The target is an acetyltransferase from Actinomycetes.

Target sequence: MTVTLREITDDNRAAVLALRTTPDQERFVTSVEDSLDEAADHPEGNPWYRAVYDDDDPVGFVMLSWDVAPRPPDINGPWFLWKLLVDHRSQGRGYGREVVRQVVEIVREHGGTELLTSHVPGDGSPAGFYARLGFVPRGDLDPEGEIILRLLVWR

The binder is a minibinder of 93 residues.

Starting sequence: MDILERLGLQLYLFRDKDDDGNEAYVLVAVYDGRKRVQLLTPEDELFEELKEFFEFVPDPNDPNIYRLRERNPDADPEDSLEAYRFIYERFLR

The two are predicted to dock like this:
Amino acid sequence: MTVTLREITDDNRAAVLALRTTPDQERFVTSVEDSLDEAADHPEGNPWYRAVYDDDDPVGFVMLSWDVAPRPPDINGPWFLWKLLVDHRSQGRGYGREVVRQVVEIVREHGGTELLTSHVPGDGSPAGFYARLGFVPRGDLDPEGEIILRLLVWR
Amino acid sequence: MDILERLGLQLYLFRDKDDDGNEAYVLVAVYDGRKRVQLLTPEDELFEELKEFFEFVPDPNDPNIYRLRERNPDADPEDSLEAYRFIYERFLR
């Protein structure tokens, strides 16, 4: 397994847009198309995004809010894991964990001390996935009612 | 004051499932800027000990998340020492 984060280009755009979760996961995980639309609509979030590859196979999509000064309630912190999608056919193989590990390295290399994220509450949410990576509740919700989680990046 | 607060230790349990789909819990311990994560089942000795010493306070926003608090913060000194020994051996050692 060799996971890389690649730019979305004209050559891979169609393959990346075809990545999807199961219908049961759609309430928790934004599609790639909707995520790119959201990035375009919200430049104040300073979106940074990549396709996730295993060797030459696209398997997922990740988007960060990159080093944005906090402006509650809408902007929570400099480093926010904004979107994370692993294609349903590629789930359970450790890709999400590896992406978060690489994101943590990015945050640390740029002087960040924590990584924030959020998720829709409810059965089937990614709460267990984030907990296994060491995220804990920050104690509040965002304006959309998503649970805000944080992961300490120090060291 | 709660013994966990005095020690600078935060304990969370996240109700989840193991690889076989059976009930499990993800224990996250945060201490001194570091975290430890381990998976527990209801049959694990550690899970039963956590229930003995701590109250599992549900998160107001997610019923599958618990913050652990000292069950009897006003207990006799012997009970408090026993709780401290447990915490030290399991999380601080």

The site on the target centers on a helix bearing Ala127, Gly128, Ala131 and Arg132, and on the following loop, from Gly134 to Pro137. Leu141, Ile147, Leu152 and the loop around Gly122 lie nearby. The starting binder covers the central region with three strands and reaches target Leu141 and Ile147 with a loop. All structures and binding effects described here are computed, not measured. Each design is made from and compared with the current lead, initially the starting sequence, and substitutions always refer to the binder.

The first design combines Val28Phe and Asp62Phe and is strongly disfavored by the calculation. In the current lead, Val28 on the second strand rests against target Gly134 and Val136, while Asp62 in the loop meets target Ile147. The variant has no reliable bound pose, so its contacts are unknown. One or both aromatic rings may be too large for the available space.

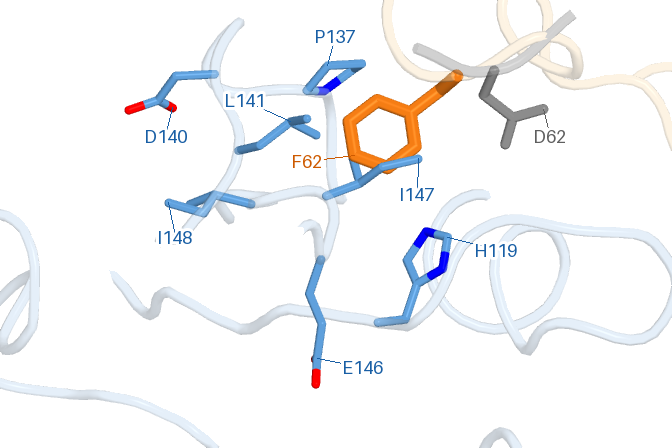
Asp62Phe, with the variant overlaid on the earlier pose near target Pro137, Leu141 and Ile147; close-ups show the old side chain in gray, the new one in orange and target residues in blue. Only one of the repeated predictions is pictured each time, with dashes for its possible hydrogen bonds; the text follows the consensus of the predictions, so the two can differ.

Val26Trp with Leu39Tyr underperforms in silico by a wide margin. Val26, on the second strand, normally lies against target Ala131 and Arg132, and Leu39, on the third, only grazes that arginine. The variant cannot be placed on the target with confidence. A helix surface pressed close to the binder's sheet plausibly leaves little room for tryptophan, although the tyrosine may also contribute.

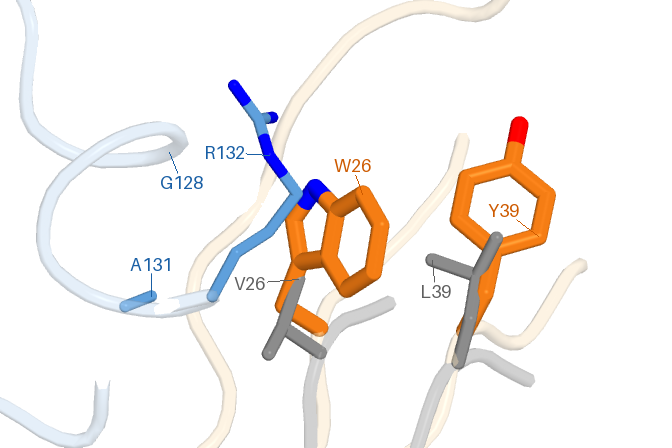
Val26Trp and Leu39Tyr beside target Gly128, Ala131 and Arg132.

Phe14Leu and Val37Met together come out far behind in the prediction. Phe14 on the first strand spans target Ala131 and Pro137, and Val37 on the third leans on target Arg132. Again no dependable complex emerges. Exchanging a flat ring and a compact branched residue for more flexible side chains may loosen the fit around the target helix.

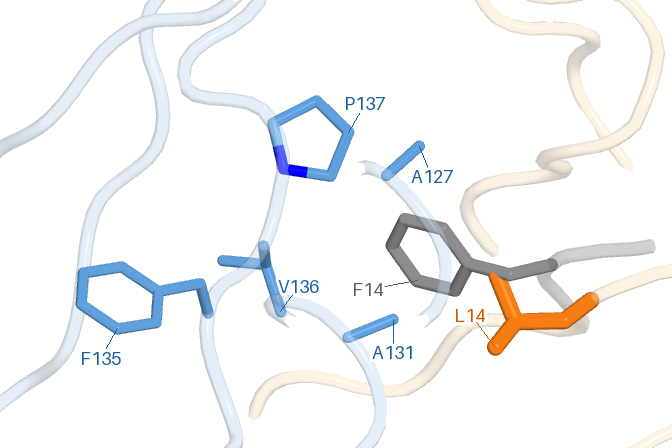
Phe14Leu near target Ala127, Ala131 and Pro137.

When Phe14Leu is paired with Asn61Tyr, predicted binding is reduced. Leu14 retains target Ala131 and reaches Ala127, but lets go of Pro137. In the binder loop, Asn61 touches target Leu141, whereas Tyr61 spreads over Gly139, Asp140, Leu141 and Ile147. That broader footprint brings no net benefit, and both designs lacking the Phe14 ring so far suggest that leucine is a poor replacement.

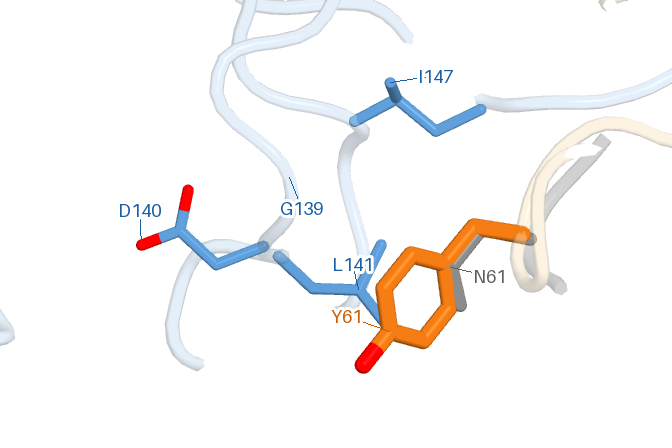
Asn61Tyr with target Gly139, Asp140, Leu141 and Ile147.

The combination of Val26Ile and Asp59Leu is predicted to boost binding. Ile26 keeps the valine's contacts with target Ala131 and Arg132 and extends to Gly128. In the loop, Asp59 only skims target Pro137, while Leu59 settles against it, giving the proline ring a nonpolar partner. Elsewhere, binder Phe14 gains target Ala127, Val28 gains Ala131 and Val30 gains Val136, although binder Ile65 draws away from Pro137. Closer hydrophobic packing is a reasonable explanation, and this design becomes the current lead.

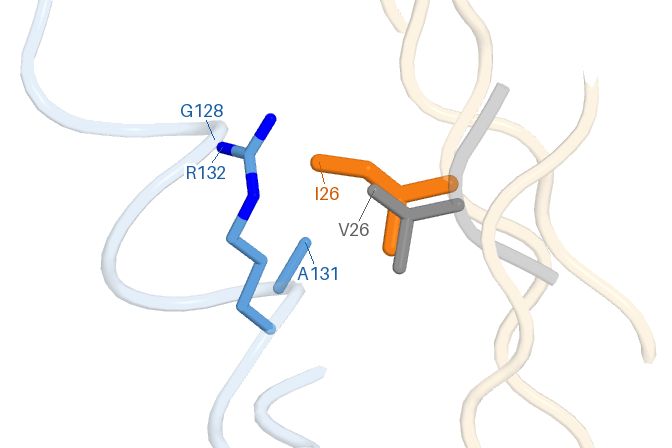
Val26Ile against target Gly128, Ala131 and Arg132.

A design carrying Asn61Glu and Phe91Tyr is favored by the calculation. Glu61 touches target Leu141 and Ile147, just as Asn61 does in the design it is made from. Position 91, in the binder's third helix, has no persistent target contact with either ring. The contacts do not explain the gain, but both substitutions are carried forward in the current lead.

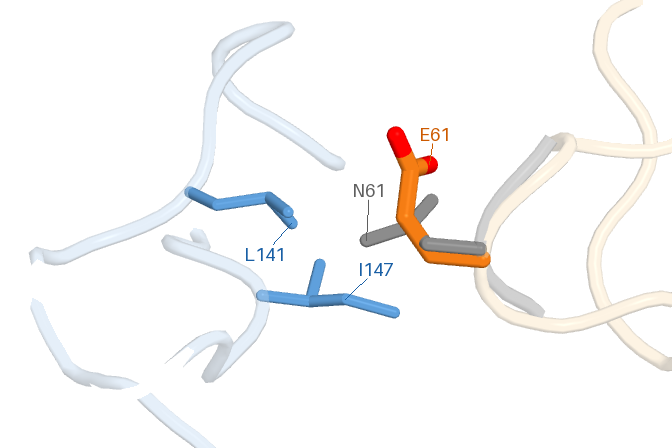
Asn61Glu beside target Leu141 and Ile147.

With Val28Trp and Lys35Leu, predicted binding is sharply reduced. Val28 sits among target Ala131, Gly134 and Val136, and Lys35 on the third strand runs along target Leu133, Gly134 and Leu151. No credible pose is found for the variant. Both designs with an aromatic residue at position 28 lose their pose, which suggests a tight space there, though each also contains another substitution.

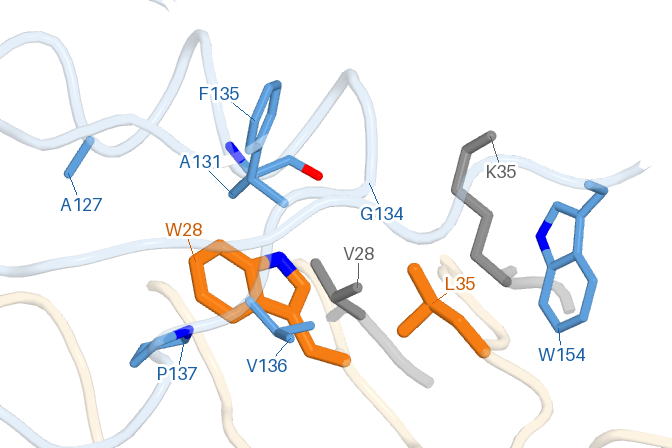
Val28Trp and Lys35Leu near target Ala131, Gly134, Val136 and Trp154.

Ile26Val plus Asn64Asp comes out behind in the prediction. Returning to valine gives up the contact with target Gly128. In the binder loop, Asn64 forms a hydrogen bond with target Asp123, whereas Asp64 makes no lasting contact, as might be expected between like charges. The hydrogen bond from binder Asp62 to the backbone of target Gly122 also disappears. Either the poorer packing or the disturbed loop could account for the decline.

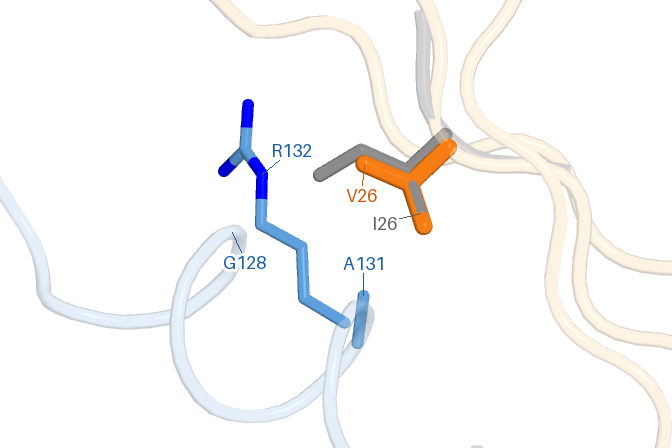
Ile26Val with target Gly128, Ala131 and Arg132.

Glu61Gln and Asp62Asn jointly underperform in silico, and the deficit is large. Gln61 holds target Leu141 but loses Ile147. Asn62 stays near Ile147 but gives up the aspartate's contact with target Pro121 and its hydrogen bond to the Gly122 backbone. The amides are similar in size to the acids they replace, so charge or hydrogen bonding probably matters here. A carboxylate is the stronger acceptor for a backbone NH.

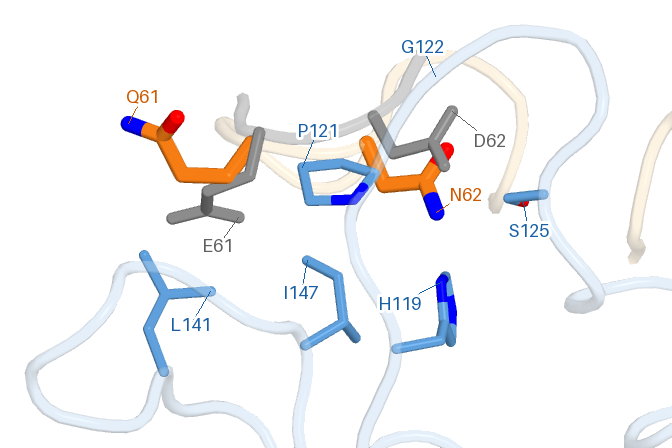
Asp62Asn and Glu61Gln near target Pro121, Gly122, Leu141 and Ile147.

The calculation strongly disfavors Phe14Met with Arg34His. Met14 preserves the ring's contacts with target Ala127 and Ala131 and adds Gly128. On the third strand, Arg34 has no regular partner, and His34 merely brushes target Trp154. Farther away, binder Asp62 loses its hold on target Pro121 and Gly122. A flexible methionine may seat the binder less precisely than a rigid ring, although the histidine's share is unknown.

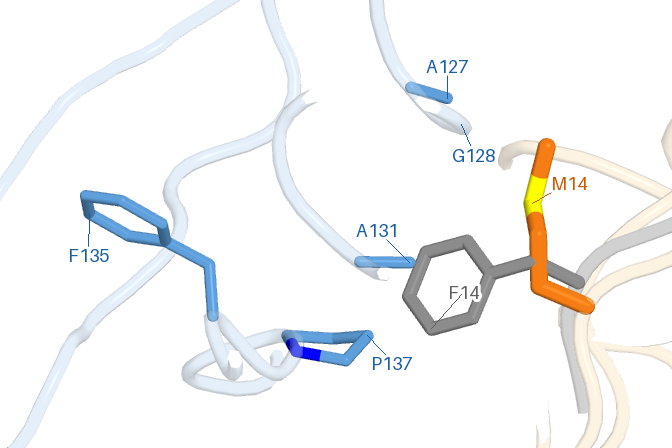
Phe14Met beside target Ala127, Gly128 and Ala131.

Asp16Asn combined with Glu61Gln is predicted to diminish binding greatly. Asp16, on the first strand, forms a salt bridge with target Arg132. Neutral Asn16 cannot do so and only grazes target Gly128. Gln61 here retains both target Leu141 and Ile147, leaving the broken ion pair as the likelier cause, though the design removes a negative charge at each position.

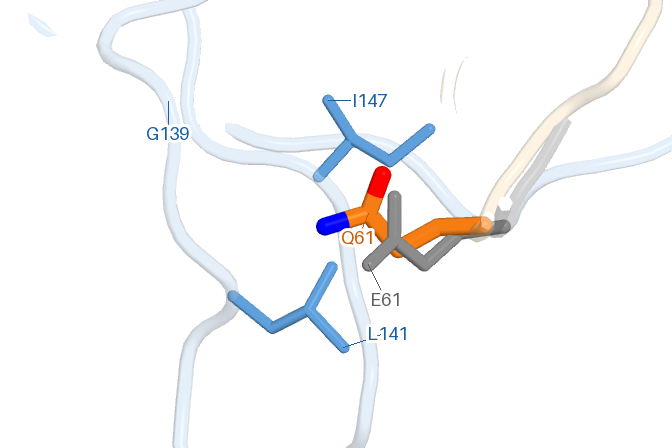
Glu61Gln with target Gly139, Leu141 and Ile147.

The design with Arg34Trp and Asp62Leu comes out far behind in the prediction. Trp34 makes only glancing contact with target Trp154. Leu62 lies against target Gly139 and Ile147, leaving Pro121, and its side chain cannot hydrogen bond to Gly122. Binder Ile65 regains target Pro137, but Phe14 loses Ala127, Glu61 loses Ile147 and Asn64 no longer bonds to Asp123. These shifts suggest that a polar anchor at position 62 helps to position the whole loop.

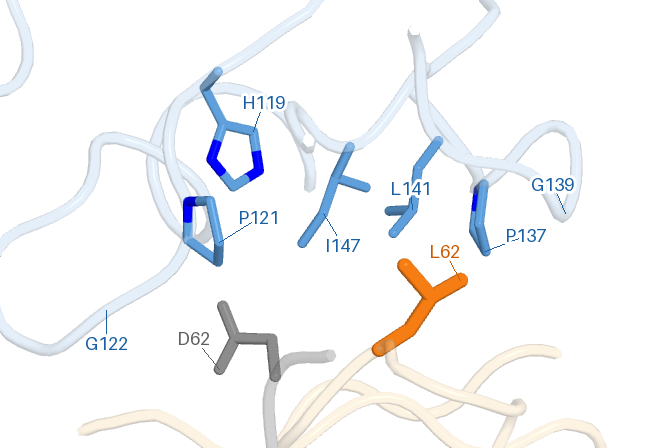
Asp62Leu among target Pro121, Gly122, Gly139 and Ile147.

Predicted binding is reduced by Gln10His together with Asp32Tyr. Gln10, on the first strand, lightly touches target Val136 and Arg150, and His10 keeps neither contact. Loop position 32 does not consistently engage the target as either aspartate or tyrosine. Such small changes in contact leave the result largely unexplained.

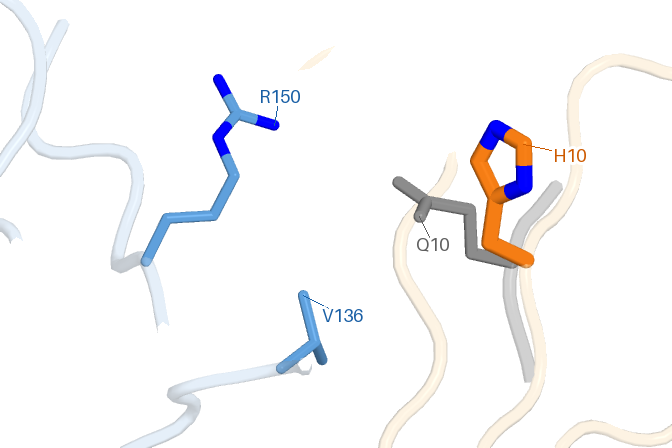
Gln10His near target Val136 and Arg150.

Arg34Ser with Lys35Thr outperforms the current lead in silico by a wide margin. Ser34, like the arginine, has no stable target contact. Thr35 keeps target Gly134 while giving up the lysine's contacts with Leu133 and Leu151, and binder Val30 now reaches target Leu152. Removing long, positive side chains may let this edge of the sheet settle closer, and threonine suits a strand. Less repulsion may also help, since Arg34 lies near target Arg155 in the starting complex. However, the earlier designs with His34, Trp34 or Leu35 also remove charge and fare poorly, so small size may matter as well. This design becomes the current lead.

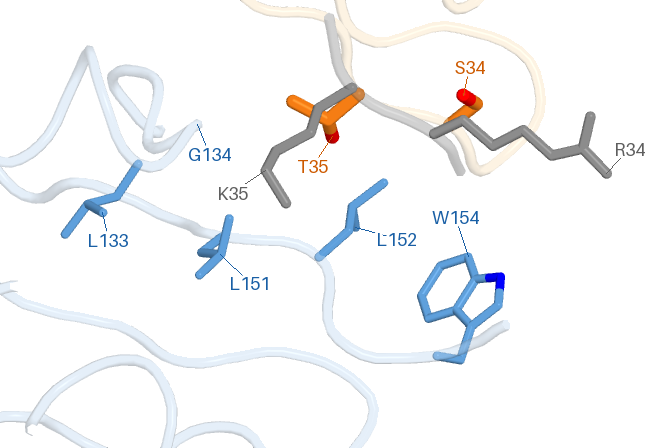
Lys35Thr and Arg34Ser near target Leu133, Gly134, Leu151, Leu152 and Trp154.

A design with Asp16Gly and Ile65Val is heavily disfavored by the calculation. Glycine abolishes the salt bridge to target Arg132 and may also destabilize the strand. Ile65, on the fifth strand, lightly touches target His119, Ala127, Pro137 and Ile147, of which Val65 retains only Pro137. Binder Phe14 loses target Ala127, and Asp62 detaches from Pro121 and Gly122, suggesting that the disruption spreads across the interface.

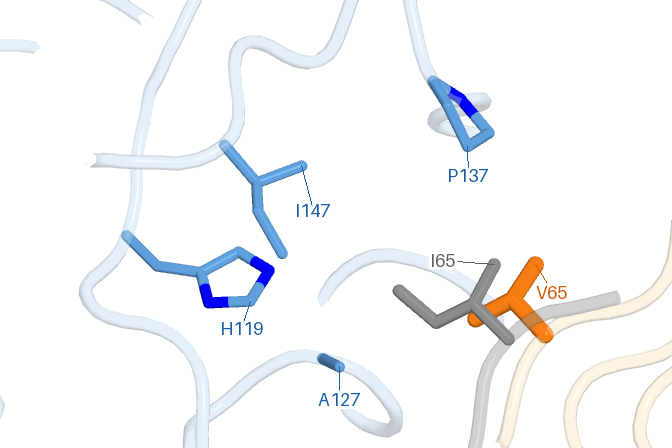
Ile65Val with target His119, Ala127, Pro137 and Ile147.

For Asp16Ser with Glu61Ile, predicted binding is again much reduced. Ser16 just reaches target Arg132 but offers no countercharge. Ile61 keeps target Leu141 and trades Ile147 for Gly139 and Asp140. Binder Phe14 and Ile65 move onto target Pro137, while Phe14 loses Ala127, Val30 loses Val136 and Asp62 loses Pro121. Every neutral replacement of Asp16 so far accompanies a large decline, consistent with a need for the salt bridge.

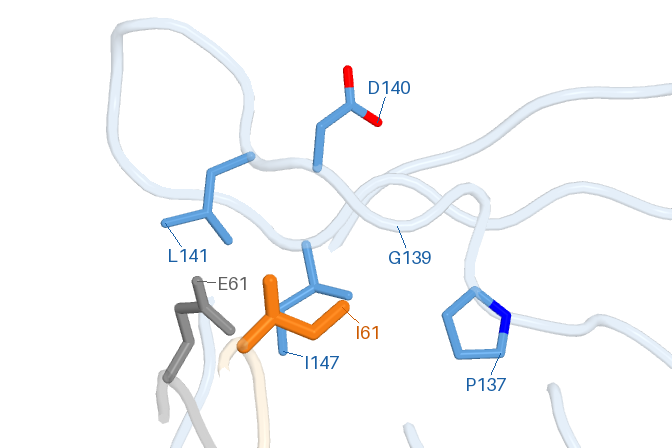
Glu61Ile beside target Gly139, Asp140, Leu141 and Ile147.

Gly33Asn and Glu61Asn leave predicted binding essentially unchanged. In a binder loop, Gly33 only skims target Leu152, whereas Asn33 rests on target Trp154. Asn61 keeps target Leu141 but not Ile147. Binder Phe14 gains target Pro137, and Asp62 loses its hydrogen bond to Gly122. Gains and losses may offset each other, and the current lead is retained.

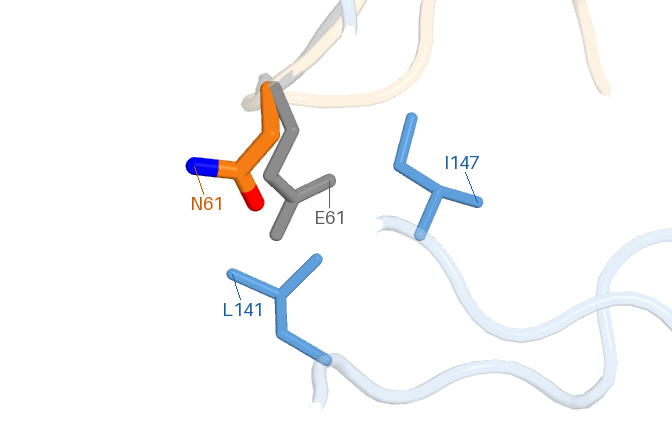
Glu61Asn near target Leu141 and Ile147.

Asp16Glu paired with Ile65Thr underperforms in silico. Glu16 preserves the salt bridge to target Arg132, which may be why the decline is milder than with neutral residues there. Thr65, like Val65, is left with only a faint touch on target Pro137. Binder Phe14 shifts from target Ala127 to Pro137, and Asp62 loses Pro121 and Gly122. The same Asp62 losses occur with Val65, hinting that isoleucine supports the neighboring loop.

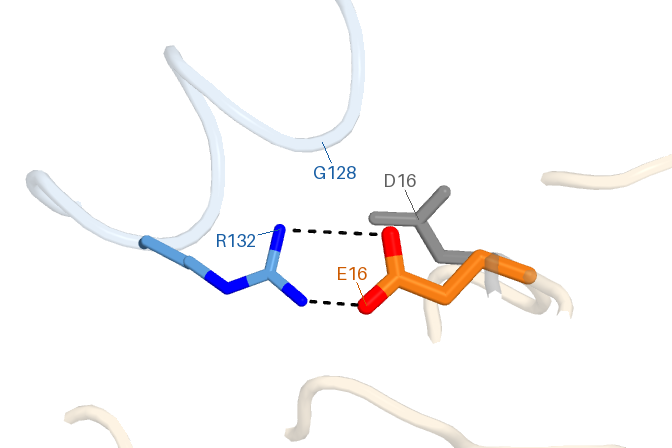
Asp16Glu with target Gly128 and Arg132.

The best design overall carries Val26Ile, Arg34Ser, Lys35Thr, Asp59Leu, Asn61Glu and Phe91Tyr. It comes out far ahead of the starting binder in the prediction, and its interface is modelled with confidence.

Final sequence: MDILERLGLQLYLFRDKDDDGNEAYILVAVYDGSTRVQLLTPEDELFEELKEFFEFVPLPEDPNIYRLRERNPDADPEDSLEAYRFIYERYLR

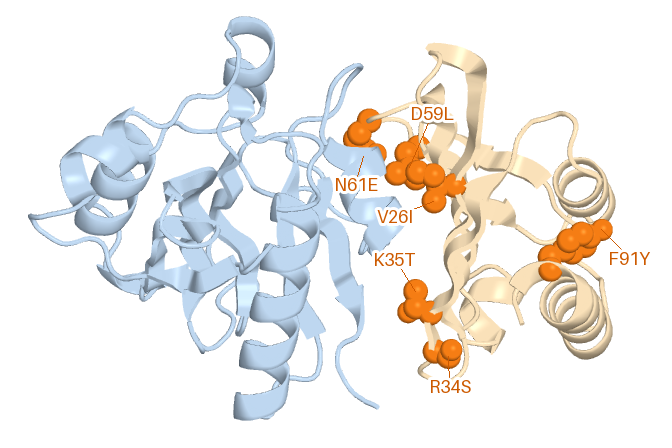
The final complex, with the target in pale blue, the binder in pale orange and side chains that differ from the start as orange spheres.

For this target, the predictions favor a closely fitted nonpolar sheet flanked by polar anchors, although paired substitutions make each individual preference an inference. Binder Phe14 and Ile26 cover the target helix around Ala131, while Tyr12, Val28, Val30 and Leu59 cover the surface formed by target Val136, Pro137 and Leu152. The favored side chains are a phenyl ring at position 14, modest branched residues at 26 and 28, and an aliphatic residue at 59. Target Arg132 calls for an acid at binder position 16, with Val37 alongside.

In the binder loop, the predictions favor Asp62 against the backbone of target Gly122 and an amide at position 64 facing target Asp123, with Ile65 retained beside them. Position 61, next to target Leu141, accommodates glutamate or asparagine. Small, neutral polar residues are favored at binder positions 34 and 35. The changes to avoid are aromatic bulk at 26 or 28, loss of the ring at 14, loss of the acid at 16, hydrophobic residues at 62, and a negative charge opposite target Asp123.